Scientist: The binder covers a surface formed by the N-terminal loop and several helices of a bacterial Rrf2 family transcriptional regulator. The target sequence is MMAKLVKFSESASLGIHAMIVLASRHGQLVPLKEIASALSASEAHLSKVLQRLHKSELLKATRGPLGGYALTREPKEISLLEVYQAIEGPLHPRSCLFSMPVCTGMACELGAFVGDLEERLRDKLANTTLADLVQG

The starting design, a 67-residue helical minibinder, is GDDDDDEEDELRRFLAFFAFLDFVDLLKRERKRGNRERVREAARAFLQSEDPYIREFFLRFARILFA

Predicted complex (target, then binder):
Amino acid sequence: MMAKLVKFSESASLGIHAMIVLASRHGQLVPLKEIASALSASEAHLSKVLQRLHKSELLKATRGPLGGYALTREPKEISLLEVYQAIEGPLHPRSCLFSMPVCTGMACELGAFVGDLEERLRDKLANTTLADLVQG
Amino acid sequence: GDDDDDEEDELRRFLAFFAFLDFVDLLKRERKRGNRERVREAARAFLQSEDPYIREFFLRFARILFA
Repeated sequence: MMAKLVKFSESASLGIHAMIVLASRHGQLVPLKEIASALSASEAHLSKVLQRLHKSELLKATRGPLGGYALTREPKEISLLEVYQAIEGPLHPRSCLFSMPVCTGMACELGAFVGDLEERLRDKLANTTLADLVQG
Repeated sequence: GDDDDDEEDELRRFLAFFAFLDFVDLLKRERKRGNRERVREAARAFLQSEDPYIREFFLRFARILFA
């Protein structure tokens, strides 16, 4: 049984970029086709990812021919950590990163190193907002 | 497949994402200094990376901001 360091799927990549699209056009409804075109992504995969983000209340959807997606909050109020966790779940499960119940000796040192890496990643994500990405 | 998330692909995607976060730190720092050319140089280097996961991640980001 191999432990995973951190999950970062294509869905997570797609979701982060989709939120950046919406942040860059904050104040507008952006149709699915426009987001997919900007990301060179399939509409089917993107739609599934947007549903996850909608369930987490990070974006809102308006139906109809003039509909589309928009952020629910200001870009400066939405962190990359929120976006990541909406797709991959909590970055920090409360159990050991390895699927083993006991960490002793060398395995414990590895677990501590991996835990530190996760915490550093979590801090970077929490301290980065969508505004940081689109105001440059 | 195009949605294959095997362990090796997830690790490589994670490393590309971590590189992106380092770029964001550079972006925030150099923006305060007004060094827009240095930000462009860093982005260009990532777009020319031999690592396809880095290139893909940055290509999407660049298309959003520079389209």

Colleague: Every structure here is a model, and every effect on binding is computed rather than measured. Each round changes the binder and compares it with the template, the best design so far.

Scientist: What happens with Arg13→Tyr and Phe17→Val in helix 1, plus Arg60→Ala in helix 3?

Colleague: Predicted binding is much weaker, and the binder cannot be placed reliably. In the template, Arg13 hydrogen-bonds to the backbone of target Phe8, Phe17 rests against target Phe8, Ile16 and Leu125, and Arg60 forms a salt bridge with target Glu10. Any of these could be missed.

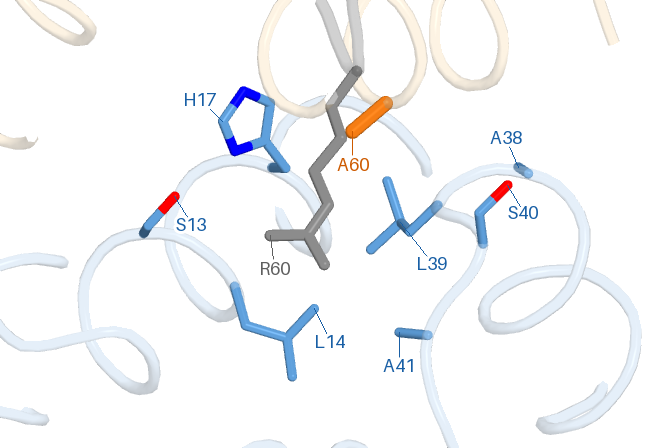
Arg60→Ala overlaid on the earlier pose near target His17 and Leu39, with the old side chain gray, the new one orange and target residues blue. Throughout, dashed lines are the polar contacts of just the one model drawn; the text follows the consensus of the predictions, so the two can differ.

Scientist: And Phe14→Leu, in helix 1?

Colleague: Predicted binding is essentially unchanged, so the template stays. Phe14 touches target Val6 and Leu121, whereas leucine touches Val6 and Phe8. One hydrophobic contact seems to substitute for another, with no need for a ring.

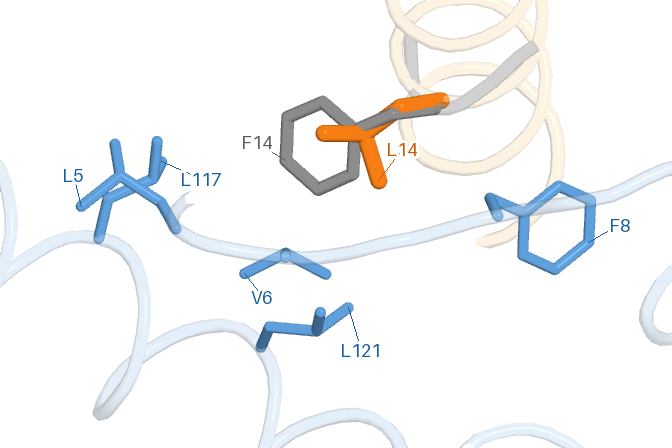
Phe14→Leu with target Val6, Phe8 and Leu121.

Scientist: What about Phe14→Tyr and Phe20→Leu in helix 1, with Phe61→Arg in helix 3?

Colleague: They come out behind in the prediction. Tyr14 and Leu20 keep their predecessors' partners. Arg61 gives up target Ile20 for hydrogen bonds to the backbone of target Leu133 and Gln135, and binder Arg31 loses its bond to target Asp132. Trading hydrophobic contact for charge may be costly, though no change is isolated.

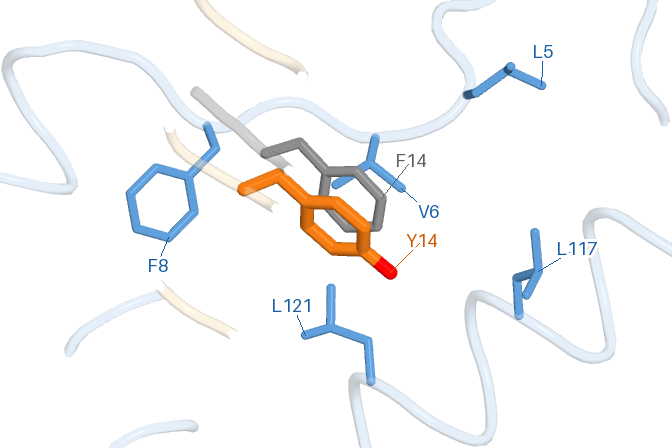
Phe14→Tyr with target Val6, Phe8 and Leu121.

Scientist: Next come Asp3→Ser, in the N-terminal loop, and Phe57→Thr, in helix 3.

Colleague: The pair is predicted to weaken binding. Neither residue at position 3 has a lasting target contact. Phe57, however, lies against target Phe8, Ser13 and His17, and the small threonine holds none of them. That makes it the likelier cause, although contacts made by binder Glu10 and Arg31 also disappear.

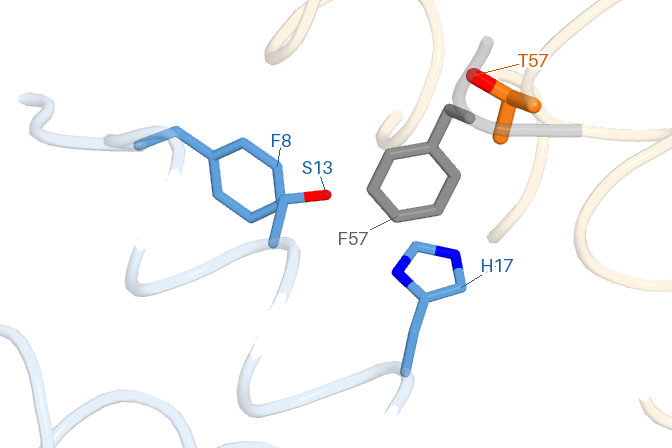
Phe57→Thr with target Phe8, Ser13 and His17.

Scientist: How do Glu10→Tyr in helix 1 and Phe61→Ser and Leu65→Val in helix 3 fare?

Colleague: Predicted binding is sharply reduced, with no trustworthy model of the complex. In the template, binder Glu10 pairs with target Lys4, while Phe61 and Leu65 cover target Ile20 and Val134. Serine would offer Ile20 little hydrophobic surface, but the effects cannot be separated.

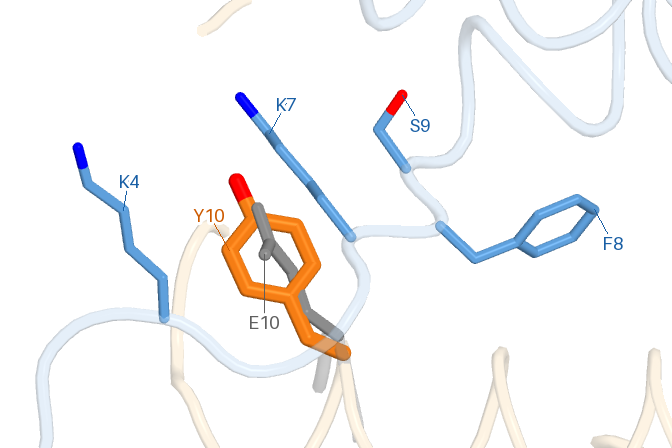
Glu10→Tyr with target Lys4, Lys7, Phe8 and Ser9.

Scientist: Suppose helix 3 takes Arg60→Glu and Leu65→Lys.

Colleague: That is expected to hurt, and the binder's placement is uncertain. Arg60 pairs with target Glu10, touches His17 and hydrogen-bonds to the Leu39 backbone. Glutamate could turn that attraction into repulsion, while Lys65 would bring a charge beside the nonpolar target Val134.

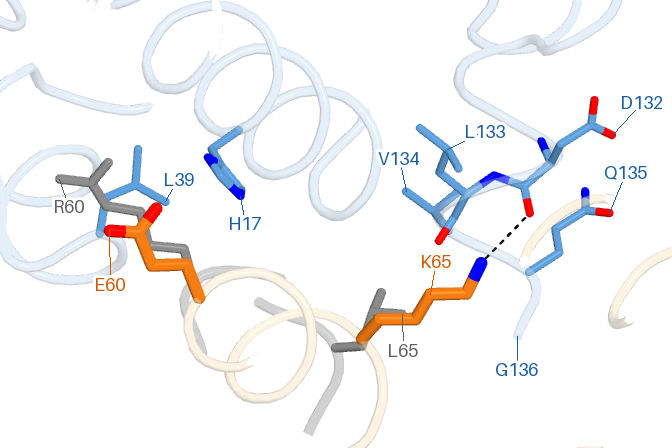
Arg60→Glu and Leu65→Lys with target His17, Leu39 and Val134.

Scientist: What do Phe17→Asn and Leu65→Glu do?

Colleague: They come out far behind in the prediction, without a dependable pose. Both original side chains meet hydrophobic target residues, including Phe8 for Phe17 and Val134 for Leu65. Polar replacements would presumably shed water there for little in return.

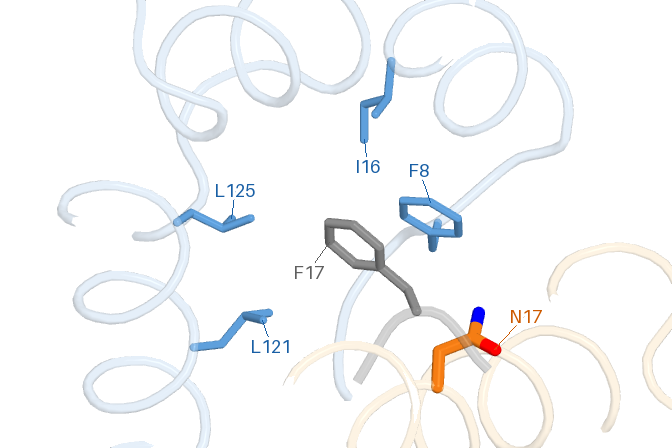
Phe17→Asn overlaid on the earlier pose, with target Phe8, Ile16, Leu121 and Leu125.

Scientist: And Arg13→Gln alone?

Colleague: Predicted binding is weaker. Glutamine still touches target Phe8 but loses the hydrogen bond to its backbone and the contacts with target Ser9 and Glu10. Binder Phe17 and Leu65 also gain or lose partners. Arginine's reach and hydrogen-bond donors appear to suit this loop.

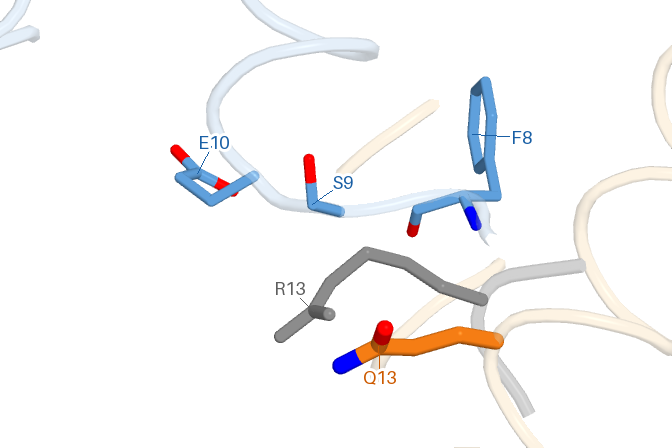
Arg13→Gln with target Phe8, Ser9 and Glu10.

Scientist: What comes of Phe61→Leu with Leu65→Ile?

Colleague: Predicted binding stays about level, so the template stands. Leu61 only grazes target His17 and Ile20, and Ile65 only grazes Ile20 and Leu133. Binder helix 1 picks up contacts with target Leu80, Tyr84 and Leu121 while losing others at Lys4 and Ser9, so gains and losses may balance.

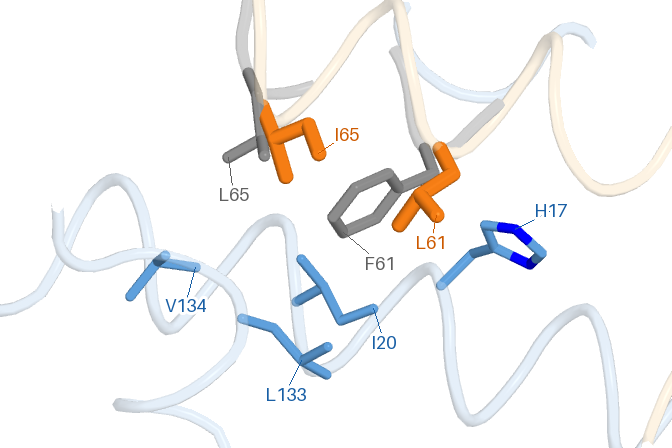
Phe61→Leu and Leu65→Ile with target His17, Ile20, Leu133 and Val134.

Scientist: What about Leu65→Ile by itself?

Colleague: It is predicted to strengthen binding, and this design becomes the template. Isoleucine meets target Val134 just as leucine does, so the contacts don't explain the gain. The comparison with the previous round does suggest that Phe61→Leu cancels the benefit, perhaps because the ring covers target Ile20 better.

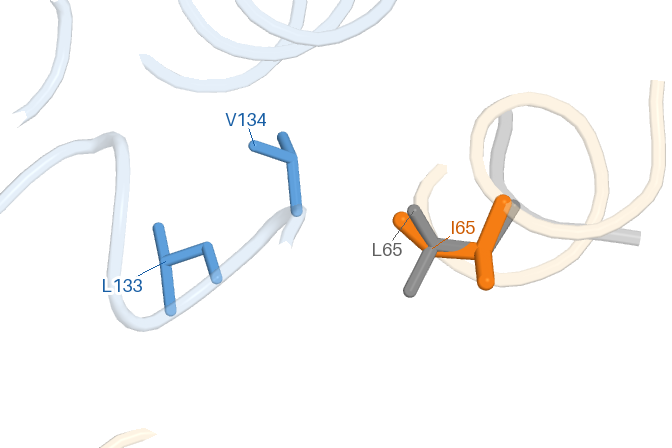
Leu65→Ile with target Leu133 and Val134.

Scientist: With Ile65 in place, what does Phe14→Asp do?

Colleague: Predicted binding is greatly reduced. Aspartate gains a hydrogen bond to the backbone of target Phe8 but abandons Val6 and Leu121. That bond probably cannot repay the cost of putting a charge in a hydrophobic patch.

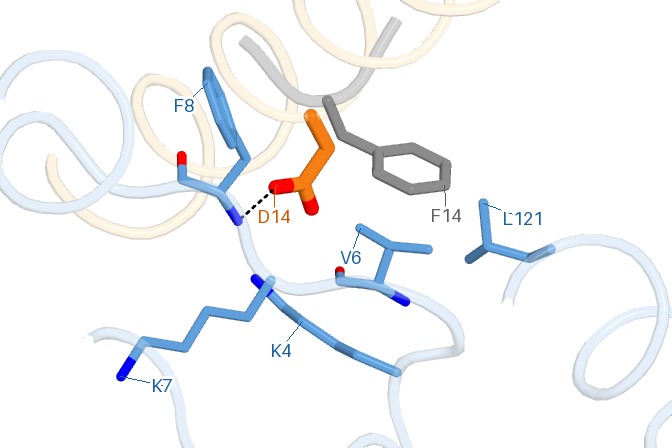
Phe14→Asp with target Val6, Phe8 and Leu121.

Scientist: And Phe17→Ile?

Colleague: It comes out behind in the prediction. Isoleucine keeps target Phe8 and gains Leu121, but lets go of Ile16 and Leu125. Being hydrophobic is apparently not enough here. Branching at the beta carbon may fit poorly, and it also suits a helix less well.

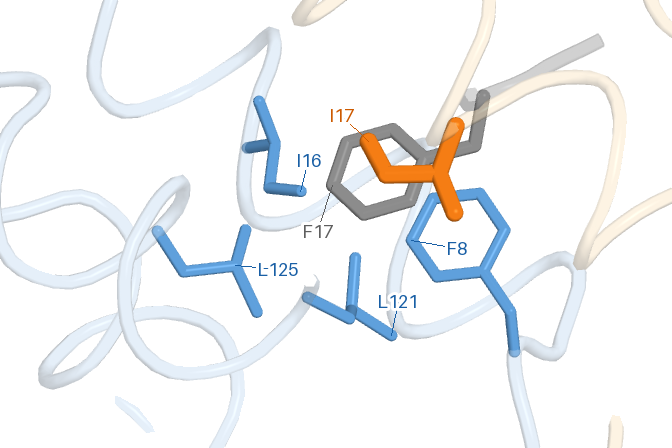
Phe17→Ile with target Phe8, Ile16, Leu121 and Leu125.

Scientist: How about Phe14→Ile with Arg31→Met, both in helix 1?

Colleague: Predicted binding is far weaker, and no reliable pose emerges. Arg31 hydrogen-bonds to the backbone of target Asp132 and Gln135, which methionine's side chain cannot replicate. Isoleucine might also sit awkwardly against target Val6 and Leu121. Either change could be responsible.

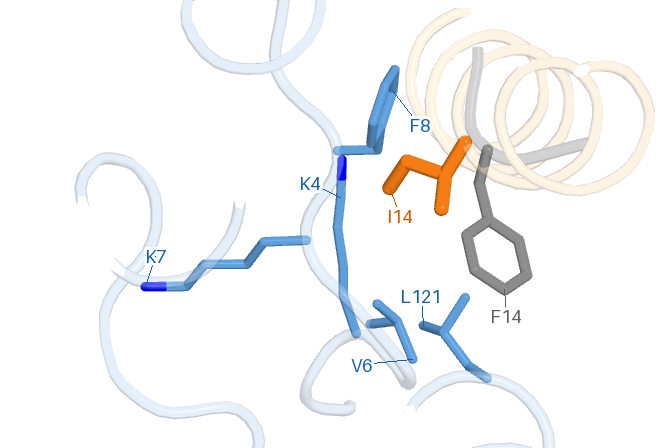
Phe14→Ile overlaid on the earlier pose, with target Val6, Phe8 and Leu121.

Scientist: What follows from Glu7→Gln and Leu21→Phe, in the same helix?

Colleague: Together they are expected to hurt. Gln7 loses glutamate's contact with target Lys4. Phe21 keeps target Lys124 and Leu125 and adds Leu80, Leu121 and Thr128, but binder Asp22 loses its salt bridge to Lys124. The ring may crowd its neighbours, so touching more residues need not mean fitting better.

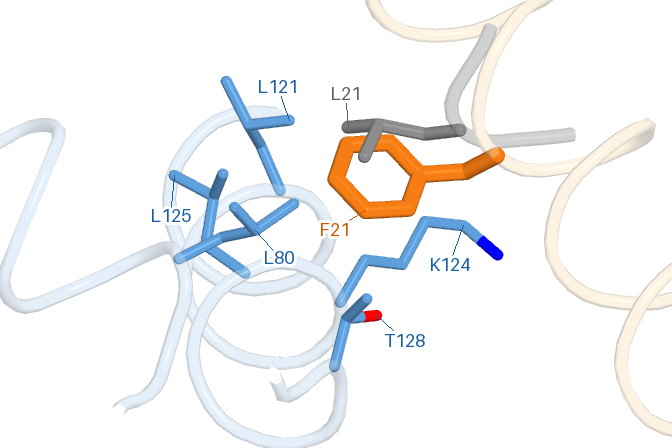
Leu21→Phe with target Leu80, Leu121, Lys124, Leu125 and Thr128.

Scientist: And Phe18→Tyr, also in helix 1?

Colleague: Predicted binding is about the same, and the change is not kept. The ring stays against target Lys124 but leaves Leu121, and binder Arg31 loses its bond to target Gln135. The hydroxyl seems tolerated without adding anything.

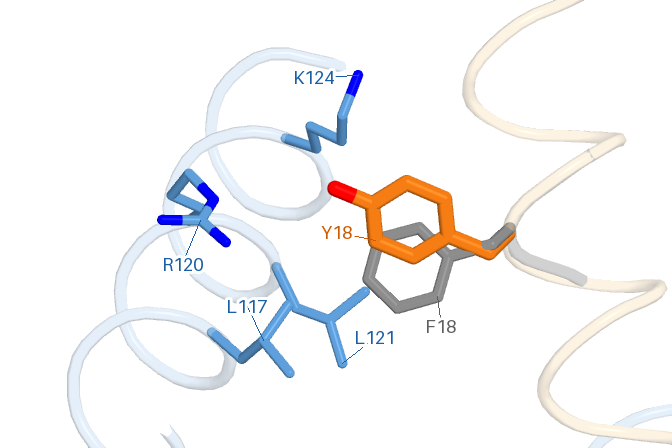
Phe18→Tyr with target Leu117, Arg120, Leu121 and Lys124.

Scientist: What happens with Glu10→Asn and Ile65→Val?

Colleague: Predicted binding is improved, and both enter the template. In the outgoing template, binder Glu10 simply rests against target Ser9. Asparagine hydrogen-bonds to the backbone of target Val6 and Phe8 and touches Lys7, while binder Leu11 gains target Leu5. Val65 leaves target Val134 and only brushes Ile20 and Leu133. An amide can both donate and accept hydrogen bonds, making Asn10 the plausible source of the gain, though it is not tested alone.

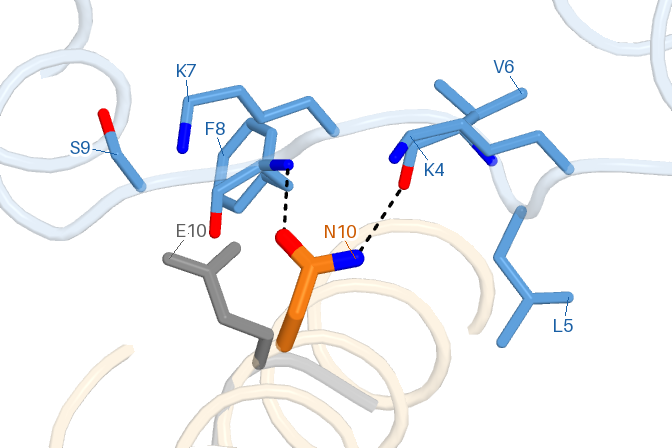
Glu10→Asn with target Val6, Lys7, Phe8 and Ser9.

Scientist: Then Leu11→Tyr, Phe18→Pro and Lys28→Arg, all in helix 1?

Colleague: They are predicted to weaken binding severely. Tyr11 keeps target Leu5, and Arg28 keeps lysine's bonds to target Asn127 and Asp132. Pro18 loses target Leu121 and Lys124, and binder Asn10 and Arg13 lose their hydrogen bonds to the target's loop. Proline lacks the backbone NH a helix needs, so distortion is a reasonable suspect.

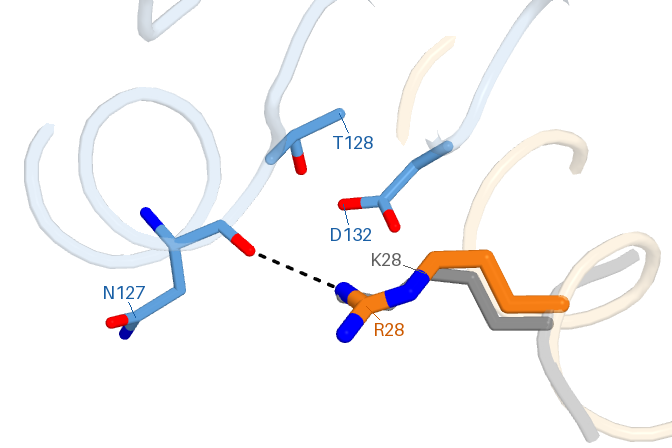
Lys28→Arg with target Asn127, Thr128 and Asp132.

Scientist: What about Phe14→Leu and Phe17→Leu, with Glu56→Gln in helix 3?

Colleague: They come out ahead in the prediction and are all kept. Position 14 moves from target Val6, Leu117 and Leu121 to Leu5, Val6 and Phe8. Leu17 retains target Phe8 and Leu121 but releases Ile16 and Leu125. Gln56 has no stable contact, yet removes a negative charge near target Glu10, and binder Asp3 gains a backbone hydrogen bond to target Lys7. Relieved repulsion or a closer fit to the loop could explain the gain. Leu17 has the same partners as the earlier Ile17, so contacts alone cannot distinguish them.

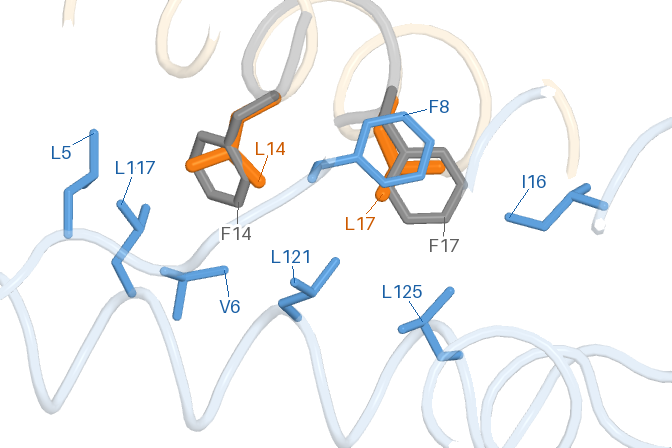
Phe14→Leu and Phe17→Leu with target Leu5, Val6, Phe8 and Leu121.

Scientist: Which design is best overall?

Colleague: That one, carrying Glu10→Asn, Phe14→Leu, Phe17→Leu, Glu56→Gln and Leu65→Val. Its predicted binding is much stronger than the starting design's, and its interface is modelled with confidence. Its sequence is GDDDDDEEDNLRRLLALFAFLDFVDLLKRERKRGNRERVREAARAFLQSEDPYIRQFFLRFARIVFA

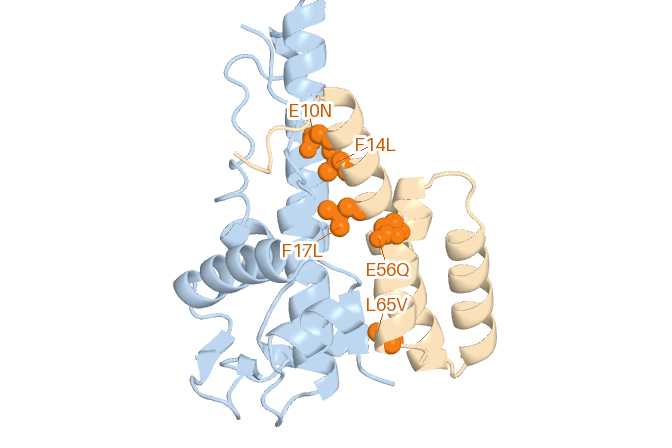
The whole final complex, with the target pale blue, the binder pale orange and side chains that differ from the start as orange spheres.

Scientist: So what does this target want from a binder?

Colleague: The predictions favor hydrogen bonds to the backbone of its N-terminal loop, from binder Asn10 and Arg13, beside hydrophobic cover for target Val6, Phe8, Leu121 and Leu125. Leucines at binder positions 14, 17 and 21 and an aromatic ring at 18 supply that cover. In helix 3, they favor Phe57 and Phe61 against target His17 and Ile20, a modest aliphatic side chain at 65, and positive Arg60 with neutral Gln56 near target Glu10, though much of that evidence comes from combined changes.

The best design also keeps Asp22 and Asp25 paired with target Lys124, and Lys28 and Arg31 bonded to target Asp132. The predictions argue against aspartate at 14, isoleucine at 17 and glutamine at 13. Less directly, they discourage polar side chains at 17, 57, 61 and 65, negative charge at 60, extra bulk at 21 and proline within helix 1.